Researcher: An arginine on a helix, with an aspartate next door, marks the site on our target, a DNA-binding MarR family transcriptional regulator from Actinomycetota.

The target is: MKSEWESADDSPGFLLWRVTLAWQRAMRTALAPHDLTHVQFVLLMSTWWLVEHDGPPTQQAVADHAGTDPMMTSQVLRKLADRDLLVRRADPADARARRLDLTAAGRDLLTGALADVERADREYFAAAGEDVAALVRGLRKLA

The starting antibody Fv is: VH: QVQLVQSGAEVKKPGASVKVSCKAFGYTFTDYRIHWVRQAPGQGLEWVGWIRPDSGVKPYAQKFQGRVTMTRDTSISTAYMELSRLRSDDTAVYYCARFDVFRSIFDIWGQGTMVTVSS VL: DIQMTQSPSSVSASVGDRVTIACRASESIRNYLNWYQQRPGKAPQLLIYAADTLESGVPSRFSGSGSGTDFTLTINSLQPEDFATYYCQQGYGLPLTFGGGTKLEIK

Backbone model:
């Protein structure tokens, strides 16, 4: 078997895979005190953002904003509601629609979790030193 | 018919502890959070903390960390707040209140329990 | 913590008057603002939630308005039973916090 890369360290895909795994461990560690998975954190953030800028969103709007699968989004949002971190309210304009909002407890948890995630993210990428800006520019083109 | 009934007034000395009870009637106790709010004589309302009766999760206001314990007994639909190492500035009426998470309101309040801390 | 500032701290008014009480949050709380009435020696009672929604059984002479940081409670045609202290309370963030209260005295 022959690769166009001289070693695994020259493959962007292999490096991305290794960095992703290490970064995910850092995120999991930062979120553990809050008893949150990374996807739970992302969905809380997306819901908060949409409430603050557009008003209480539909579940579909949260999935679109977070870039997550609608079925998985539904399941995770239900688990967050079971923890009293968010609520579903009837939409006054459409009785079949449900609008999402964070509770006071959800906003409090998210504030602490966001601080810890941002700290962990800075610490993880500190190893790239002055190359962080170039890394961010490259990642933006792929996102 | 829906009501919260609290235990009677208490007089305590500095350094002691007090445990106030709050019994729920006319609704499913485990469906709602119970919050505790106090009011010093002639003063406003101050949030102390809350408990989920179904799971026992209980965040407290930072001011009370280490001195307050909130518990419940679901078999008798009763919530408890215990405050230790009492000081004279803990003198207040202590209310329990049912919290409706859906509307984010305190919809049912207990009658209040006067706790007096004096030498 | 989200600080809630009420004004005035007290007000005297006559039966039939219109009274307005202000409440300001130290940061945006959108419409997560509740108003409570407390009669002497009694527990608080909910009047208004979500800034402008009357609780069931509350007389229509009570109304609320505002969003973001600035809110008002208005009592139209003041009645003798409205003698009480009024509190705003934010439900946006923990810790939940109350305004300092407004004592309404009827003369």
């Amino acid at each position: 078997m022959k690769s166009e890369w001289e070693s695994a360290d020259d493959s962007p895909g292999f490096l991305l895979w290794r960095v992703t795994l290490a970064w995910q461990r850092a995120m999991r560690t930062a979120l553990a005190p809050h008893d949150l998975t990374h996807v739970q954190f992302v969905l809380l953030m997306s819901t908060w953002w949409l409430v603050e800028h557009d008003g209480p969103p539909t579940q579909q709007a949260v999935a679109d904003h977070a870039g997550t699968d609608p079925m998985m989004t539904s399941q995770v949002l239900r688990k967050l509601a079971d923890r009293d971190l968010l609520v579903r309210r009837a939409d006054p304009a459409d009785a079949r629609a449900r609008r999402l909002d964070l509770t006071a407890a959800g906003r409090d948890l998210l504030t602490g979790a966001l601080a810890d995630v941002e700290r962990a993210d800075r610490e993880y990428f500190a190893a790239a030193g002055e190359d962080v800006a170039a890394l961010v520019r490259g990642l933006r083109k792929l996102a | 018919q829906v009501q919260l009934v609290q235990s009677g007034a208490e007089v305590k000395k500095p350094g002691a502890s007090v445990k106030v009870s709050c019994k729920a009637f006319g609704y499913t106790f485990t469906d709602y959070r119970i919050h505790w709010v106090r009011q010093a004589p002639g003063q406003g309302l101050e949030w102390v903390g809350w408990i989920r009766p179904d799971s026992g999760v209980k965040p407290y206001a930072q001011k009370f960390q280490g001195r307050v314990t909130m518990t419940r007994d679901t078999s008798i639909s009763t919530a408890y707040m215990e405050l230790s190492r009492l000081r004279s500035d803990d003198t207040a009426v202590y209310y329990c209140a049912r919290f409706d998470v859906f509307r984010s309101i305190f919809d049912i309040w207990g009658q209040g329990t006067m706790v007096t801390v004096s030498s | 913590d989200i600080q809630m500032t009420q004004s005035p701290s007290s007000v005297s008014a006559s039966v039939g008057d219109r009274v307005t009480i202000a409440c300001r949050a130290s940061e945006s709380i959108r419409n997560y603002l509740n108003w409570y009435q407390q009669r002497p020696g009694k527990a608080p009672q909910l009047l208004i939630y979500a800034a402008d929604t009357l609780e069931s059984g509350v007389p229509s002479r009570f109304s609320g308005s505002g969003s973001g940081t600035d809110f008002t409670l208005t009592i139209n045609s003041l009645q003798p039973e409205d003698f009480a202290t009024y509190y705003c309370q934010q439900g946006y963030g923990l810790p939940l916090t109350f305004g300092g209260g407004t004592k309404l005295e009827i003369k």

Modeller: That arginine is R107. Every structure and outcome here comes from a computed prediction, with no laboratory measurement behind it. Numbering runs sequentially along each chain; binder residues carry VH or VL, and unlabelled ones are the target's.

Researcher: Does VH R33Q with VL R30Y/L94R improve affinity?

Modeller: No, predicted affinity drops sharply. At the start, VH R33 forms a salt bridge with D84, VL R30 pairs with D101, and VL L94 rests against A104, A105 and D108. The variant has no reliable placement, and no single substitution can be blamed.

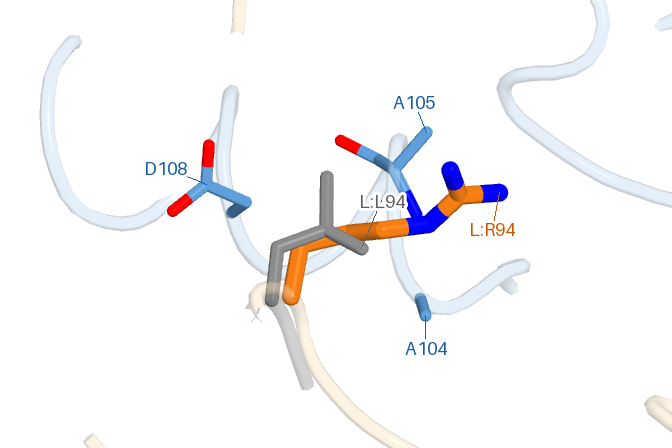
VL L94R is overlaid on the starting pose near A104, A105 and D108, with the old side chain gray, the new orange and target residues blue. These views use one predicted model apiece and draw its polar contacts as dashes; the text counts only contacts that most of the models share.

Researcher: Would VL R30V/Y32H make binding worse or better?

Modeller: Much worse, as modelled. VL R30 and VL Y32 both engage D101, by salt bridge and hydrogen bond respectively. Valine has no charge and histidine is shorter than tyrosine, so that acid may go unpartnered, though the new arrangement is uncertain.

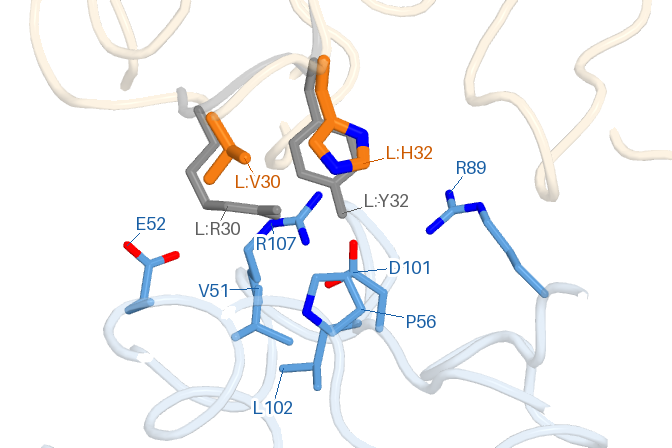
VL R30V/Y32H is overlaid on the starting pose near V51, D101 and R107.

Researcher: How does VL G93M alter the interaction?

Modeller: The predicted interaction is greatly diminished. This CDR-L3 glycine only grazes A104, and the methionine variant cannot be placed with confidence. So faint a contact does not explain the loss.

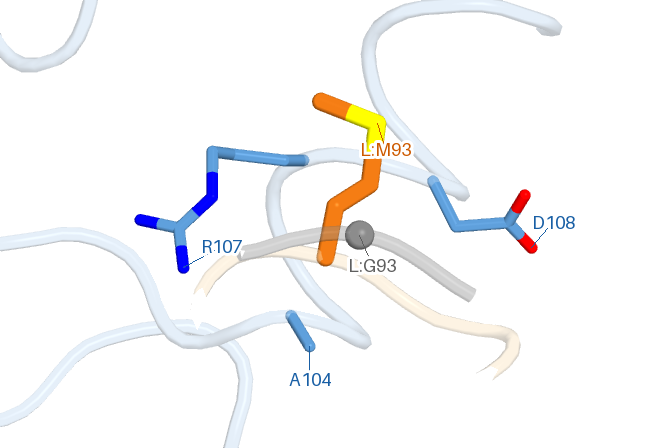
VL G93M is overlaid on the starting pose near A104, R107 and D108.

Researcher: Describe the change in predicted affinity from VL Y32D.

Modeller: It falls, though less steeply. The tyrosine donates a hydrogen bond to D101. The new geometry is unresolved, but a charged aspartate cannot supply that bond and may repel the target's acid.

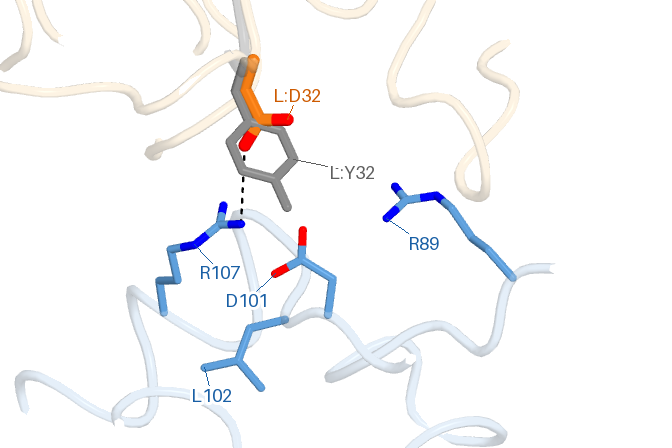
VL Y32D appears with R89, D101 and R107.

Researcher: What does VL L96V do to affinity?

Modeller: It lowers predicted affinity steeply. The leucine just brushes A104, yet valine leaves no convincing binding mode. Target contacts say little here; perhaps the longer side chain supports the shape of CDR-L3.

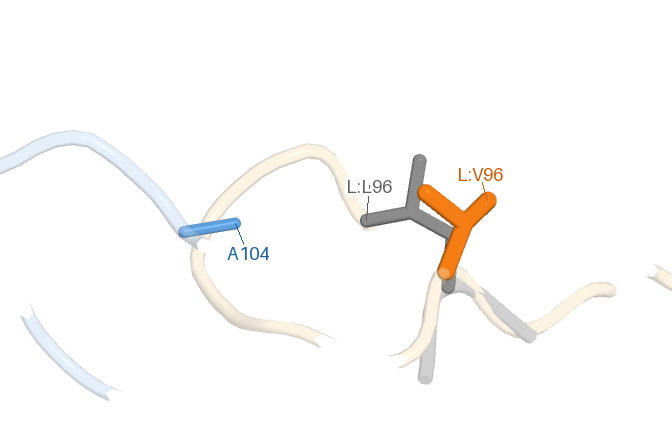
VL L96V is overlaid on the starting pose beside A104.

Researcher: Does VH R33E with VL Y32R/L94D improve affinity?

Modeller: No, computed affinity drops heavily, and the docking is uncertain. An acid replaces the arginine paired with D84, another replaces the leucine against D108, and the tyrosine bonded to D101 is gone. Repulsion is plausible at both new acids, but the effects cannot be separated.

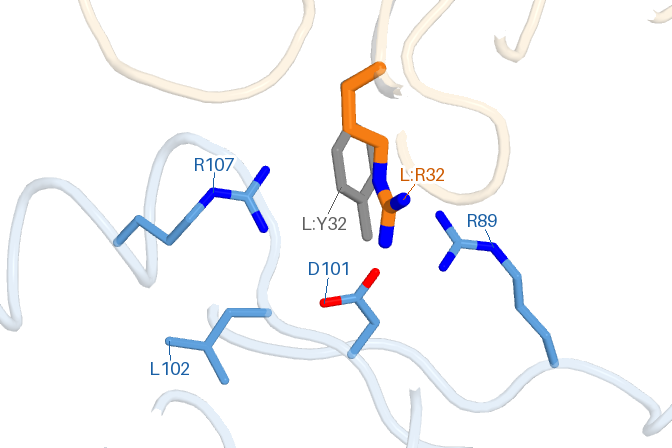
VL Y32R is overlaid on the starting pose near R89, D101 and R107.

Researcher: Would VH R52N/V101L with VL R30M be worse or better?

Modeller: Far worse in the prediction. VH R52 pairs with D84 and bonds to the D82 backbone, VH V101 skims V87 and T103, and VL R30 pairs with D101. Those salt bridges cannot survive, but without a trustworthy structure the cause stays open.

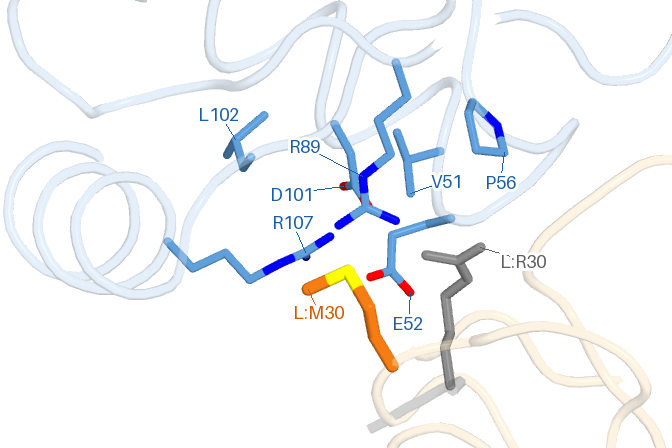
VL R30M appears with V51, E52 and D101.

Researcher: How does VL Y92Q alter the interaction?

Modeller: The modelled interaction is severely diminished. This tyrosine hydrogen-bonds to W48 and E52, lies against E52 and R107, and bonds to R107 through its backbone. Glutamine yields no settled complex. It can still form hydrogen bonds, which suggests the ring's reach and broad surface matter.

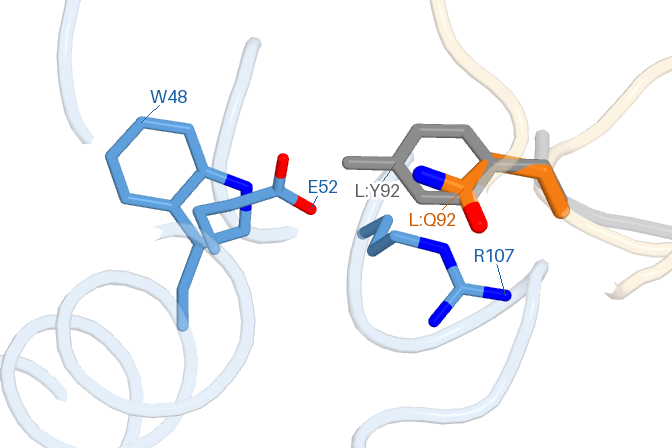
VL Y92Q is overlaid on the starting pose near W48, E52 and R107.

Researcher: What change follows from VL Y92E/L94Q?

Modeller: Predicted affinity falls a long way, with no dependable placement. Glutamate puts negative charge where tyrosine meets E52, and polar glutamine probably suits the small nonpolar faces of A104 and A105 less than leucine does.

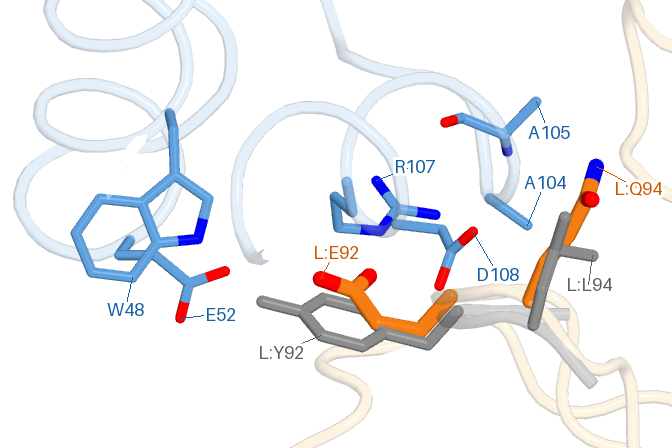
VL Y92E/L94Q is overlaid on the starting pose near E52, A104, A105 and R107.

Researcher: What does VL Y92L/G93D/L94I do to affinity?

Modeller: It lowers expected affinity greatly. Leucine lacks tyrosine's hydroxyl for W48 and E52, aspartate adds an acid near D108, and isoleucine reshapes the surface offered to A104 and A105. Any could contribute, and the new contacts are unknown.

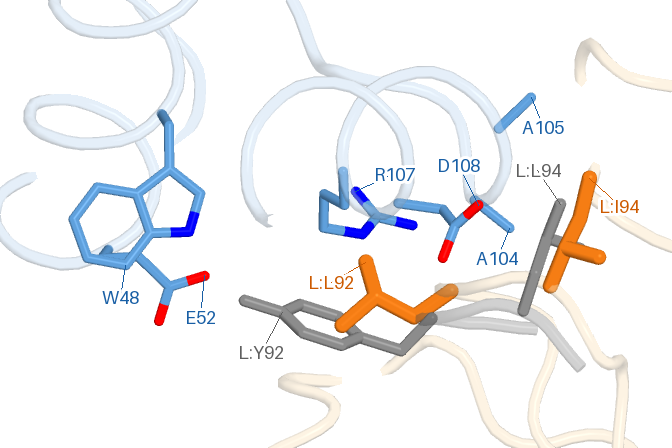
VL Y92L/L94I is overlaid on the starting pose near W48, E52, A104 and D108.

Researcher: Does VH F102K improve affinity?

Modeller: Yes, predicted affinity improves, making this the current lead. Lysine keeps this CDR-H3 position's backbone hydrogen bond to R89. Elsewhere, VL Y32 gains a bond to R89 and VH R52 settles against R83. VL R30 leaves V51 and nears the like-charged R107, while VL G91 loses its backbone bond to R107. The benefit may lie in this readjustment, since the local contact is unchanged.

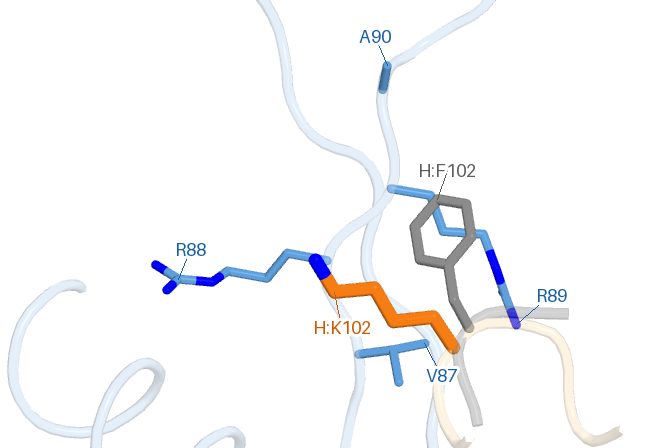
VH F102K appears with V87, R88 and R89.

Researcher: Would VL R30N/Y92Q make that lead worse or better?

Modeller: Much worse, by prediction, and its orientation becomes unclear. It gives up the salt bridge to D101 and the ring against R107. The result echoes VL Y92Q alone, so it says little about the asparagine.

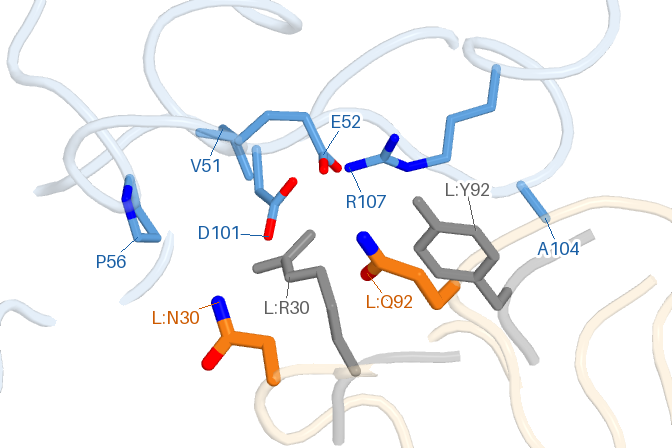
VL R30N/Y92Q appears with E52, D101 and R107.

Researcher: How does VH K102D with VL R30M/Y32W alter the interaction?

Modeller: The computed interaction is strongly diminished. In the current lead, the VH K102 backbone bonds to R89, VL R30 pairs with D101, and VL Y32 bonds to both. Bulky tryptophan may fail to replace that link, but simultaneous changes and an unreliable structure leave this unproven.

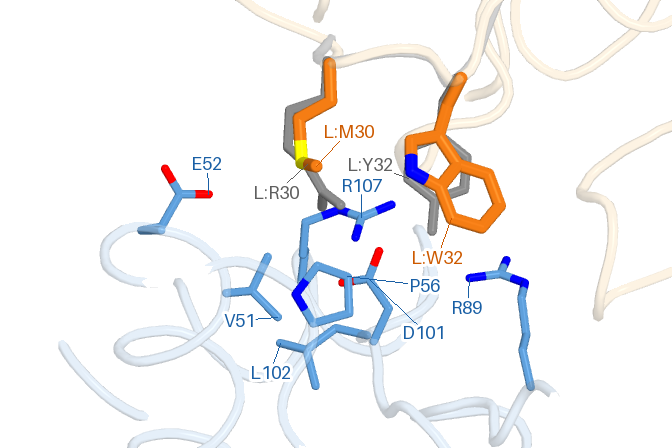
VL R30M/Y32W is overlaid on the lead's pose near R89, D101 and R107.

Researcher: Describe the change from VH R52P with VL R30P/G93R.

Modeller: Predicted affinity rises, and all three carry forward into the current lead. The binder shifts on the target. VH P52 gives up the arginine's contacts with D82, R83 and D84, while neighbouring VH P53 comes to rest on R83 and D84, and VH D54 approaches the like-charged D35. VL P30 loses the D101 salt bridge and merely grazes E52, and VL Y32 releases R89.

VL R93 now lies along R107 and D108, where glycine offers no side chain. This position can therefore hold a large residue, and the two replaced arginines are dispensable in this setting. Which substitution drives the gain is unknown.

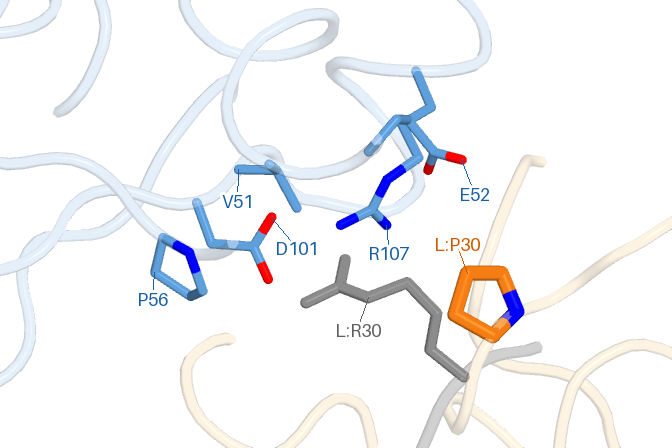
VL R30P appears with V51, E52, D101 and R107.

Researcher: What does VH K58R/K102Q do to affinity?

Modeller: It raises predicted affinity, and both join the current lead. VH R58 keeps lysine's salt bridge to D108, and VH Q102 keeps the packing against V87 and the backbone bond to R89. VL Y92 loses a hydrogen bond to W48. Arginine may pair with the acid more favorably, but the contacts do not account for the gain.

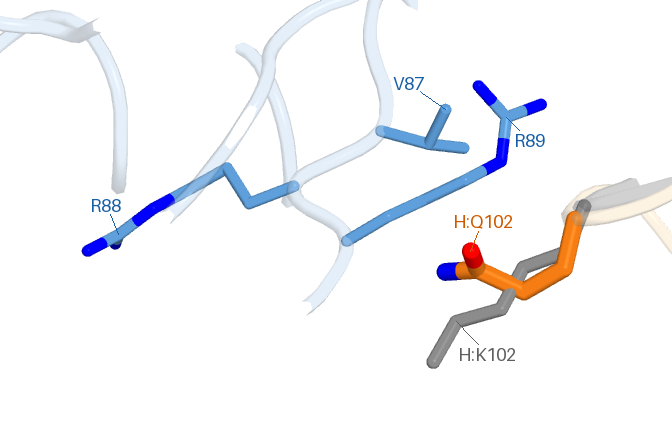
VH K102Q appears with V87, R88 and R89.

Researcher: Does VH Q102I with VL L94R improve affinity?

Modeller: No, modelled affinity drops sharply, with no credible binding mode. VH Q102 sits against V87, while VL L94 covers A104, A105 and D108 and shares a backbone hydrogen bond with A104. Arginine may fit that patch poorly, although neither variant containing VL L94R isolates it.

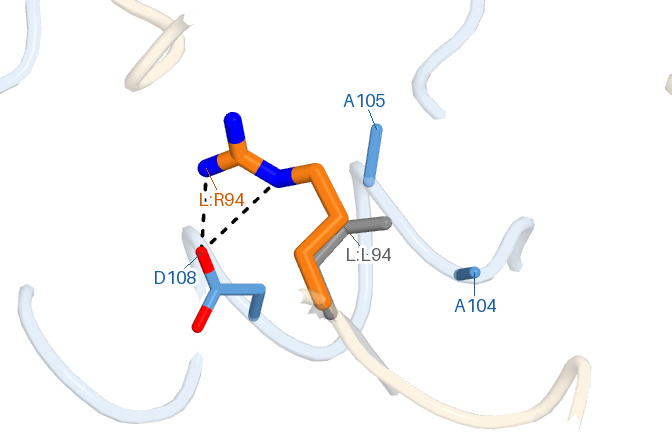
VL L94R appears with A104, A105 and D108.

Researcher: Which design ranks highest overall?

Modeller: The one carrying VH R52P/K58R/F102Q and VL R30P/G93R relative to the start. It is predicted to bind far better, with a confidently modelled interface.

Its sequence is: VH: QVQLVQSGAEVKKPGASVKVSCKAFGYTFTDYRIHWVRQAPGQGLEWVGWIPPDSGVRPYAQKFQGRVTMTRDTSISTAYMELSRLRSDDTAVYYCARFDVQRSIFDIWGQGTMVTVSS VL: DIQMTQSPSSVSASVGDRVTIACRASESIPNYLNWYQQRPGKAPQLLIYAADTLESGVPSRFSGSGSGTDFTLTINSLQPEDFATYYCQQGYRLPLTFGGGTKLEIK

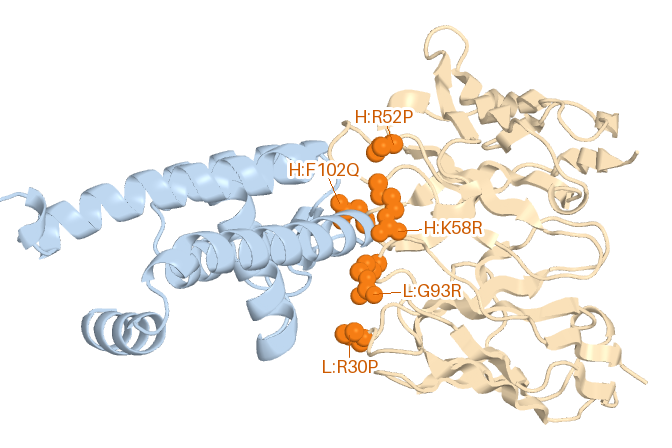
The final complex shows the target in pale blue and the binder in pale orange, with side chains that differ from the start as orange spheres.

Researcher: What does this target want from a binder?

Modeller: The predictions favor surrounding R107 with tyrosines at VL 32 and VL 92, which also hydrogen-bond to D101 and E52 respectively. Along the R107 helix, the best design sets VL R93 against R107 and D108, nonpolar VL L94 over A104 and A105, and VH W50 on A105.

They also favor arginines at VH 33 and VH 58, facing D84 and D108. CDR-H2 meets R83 through VH P53 and VH D54, and bonds to D35 through VH S55 and VH G56. In CDR-H3, VH V101 covers V87 and T103, while VH 102 offers its backbone to R89 and carries a long polar side chain in the better designs.

The predictions argue against replacing either tyrosine or shortening VL L96, and, less directly, against making VL L94 polar or setting acids opposite D84, D101 or E52. They support a large residue at VL 93 only as arginine alongside the two new prolines, so those substitutions are best kept together.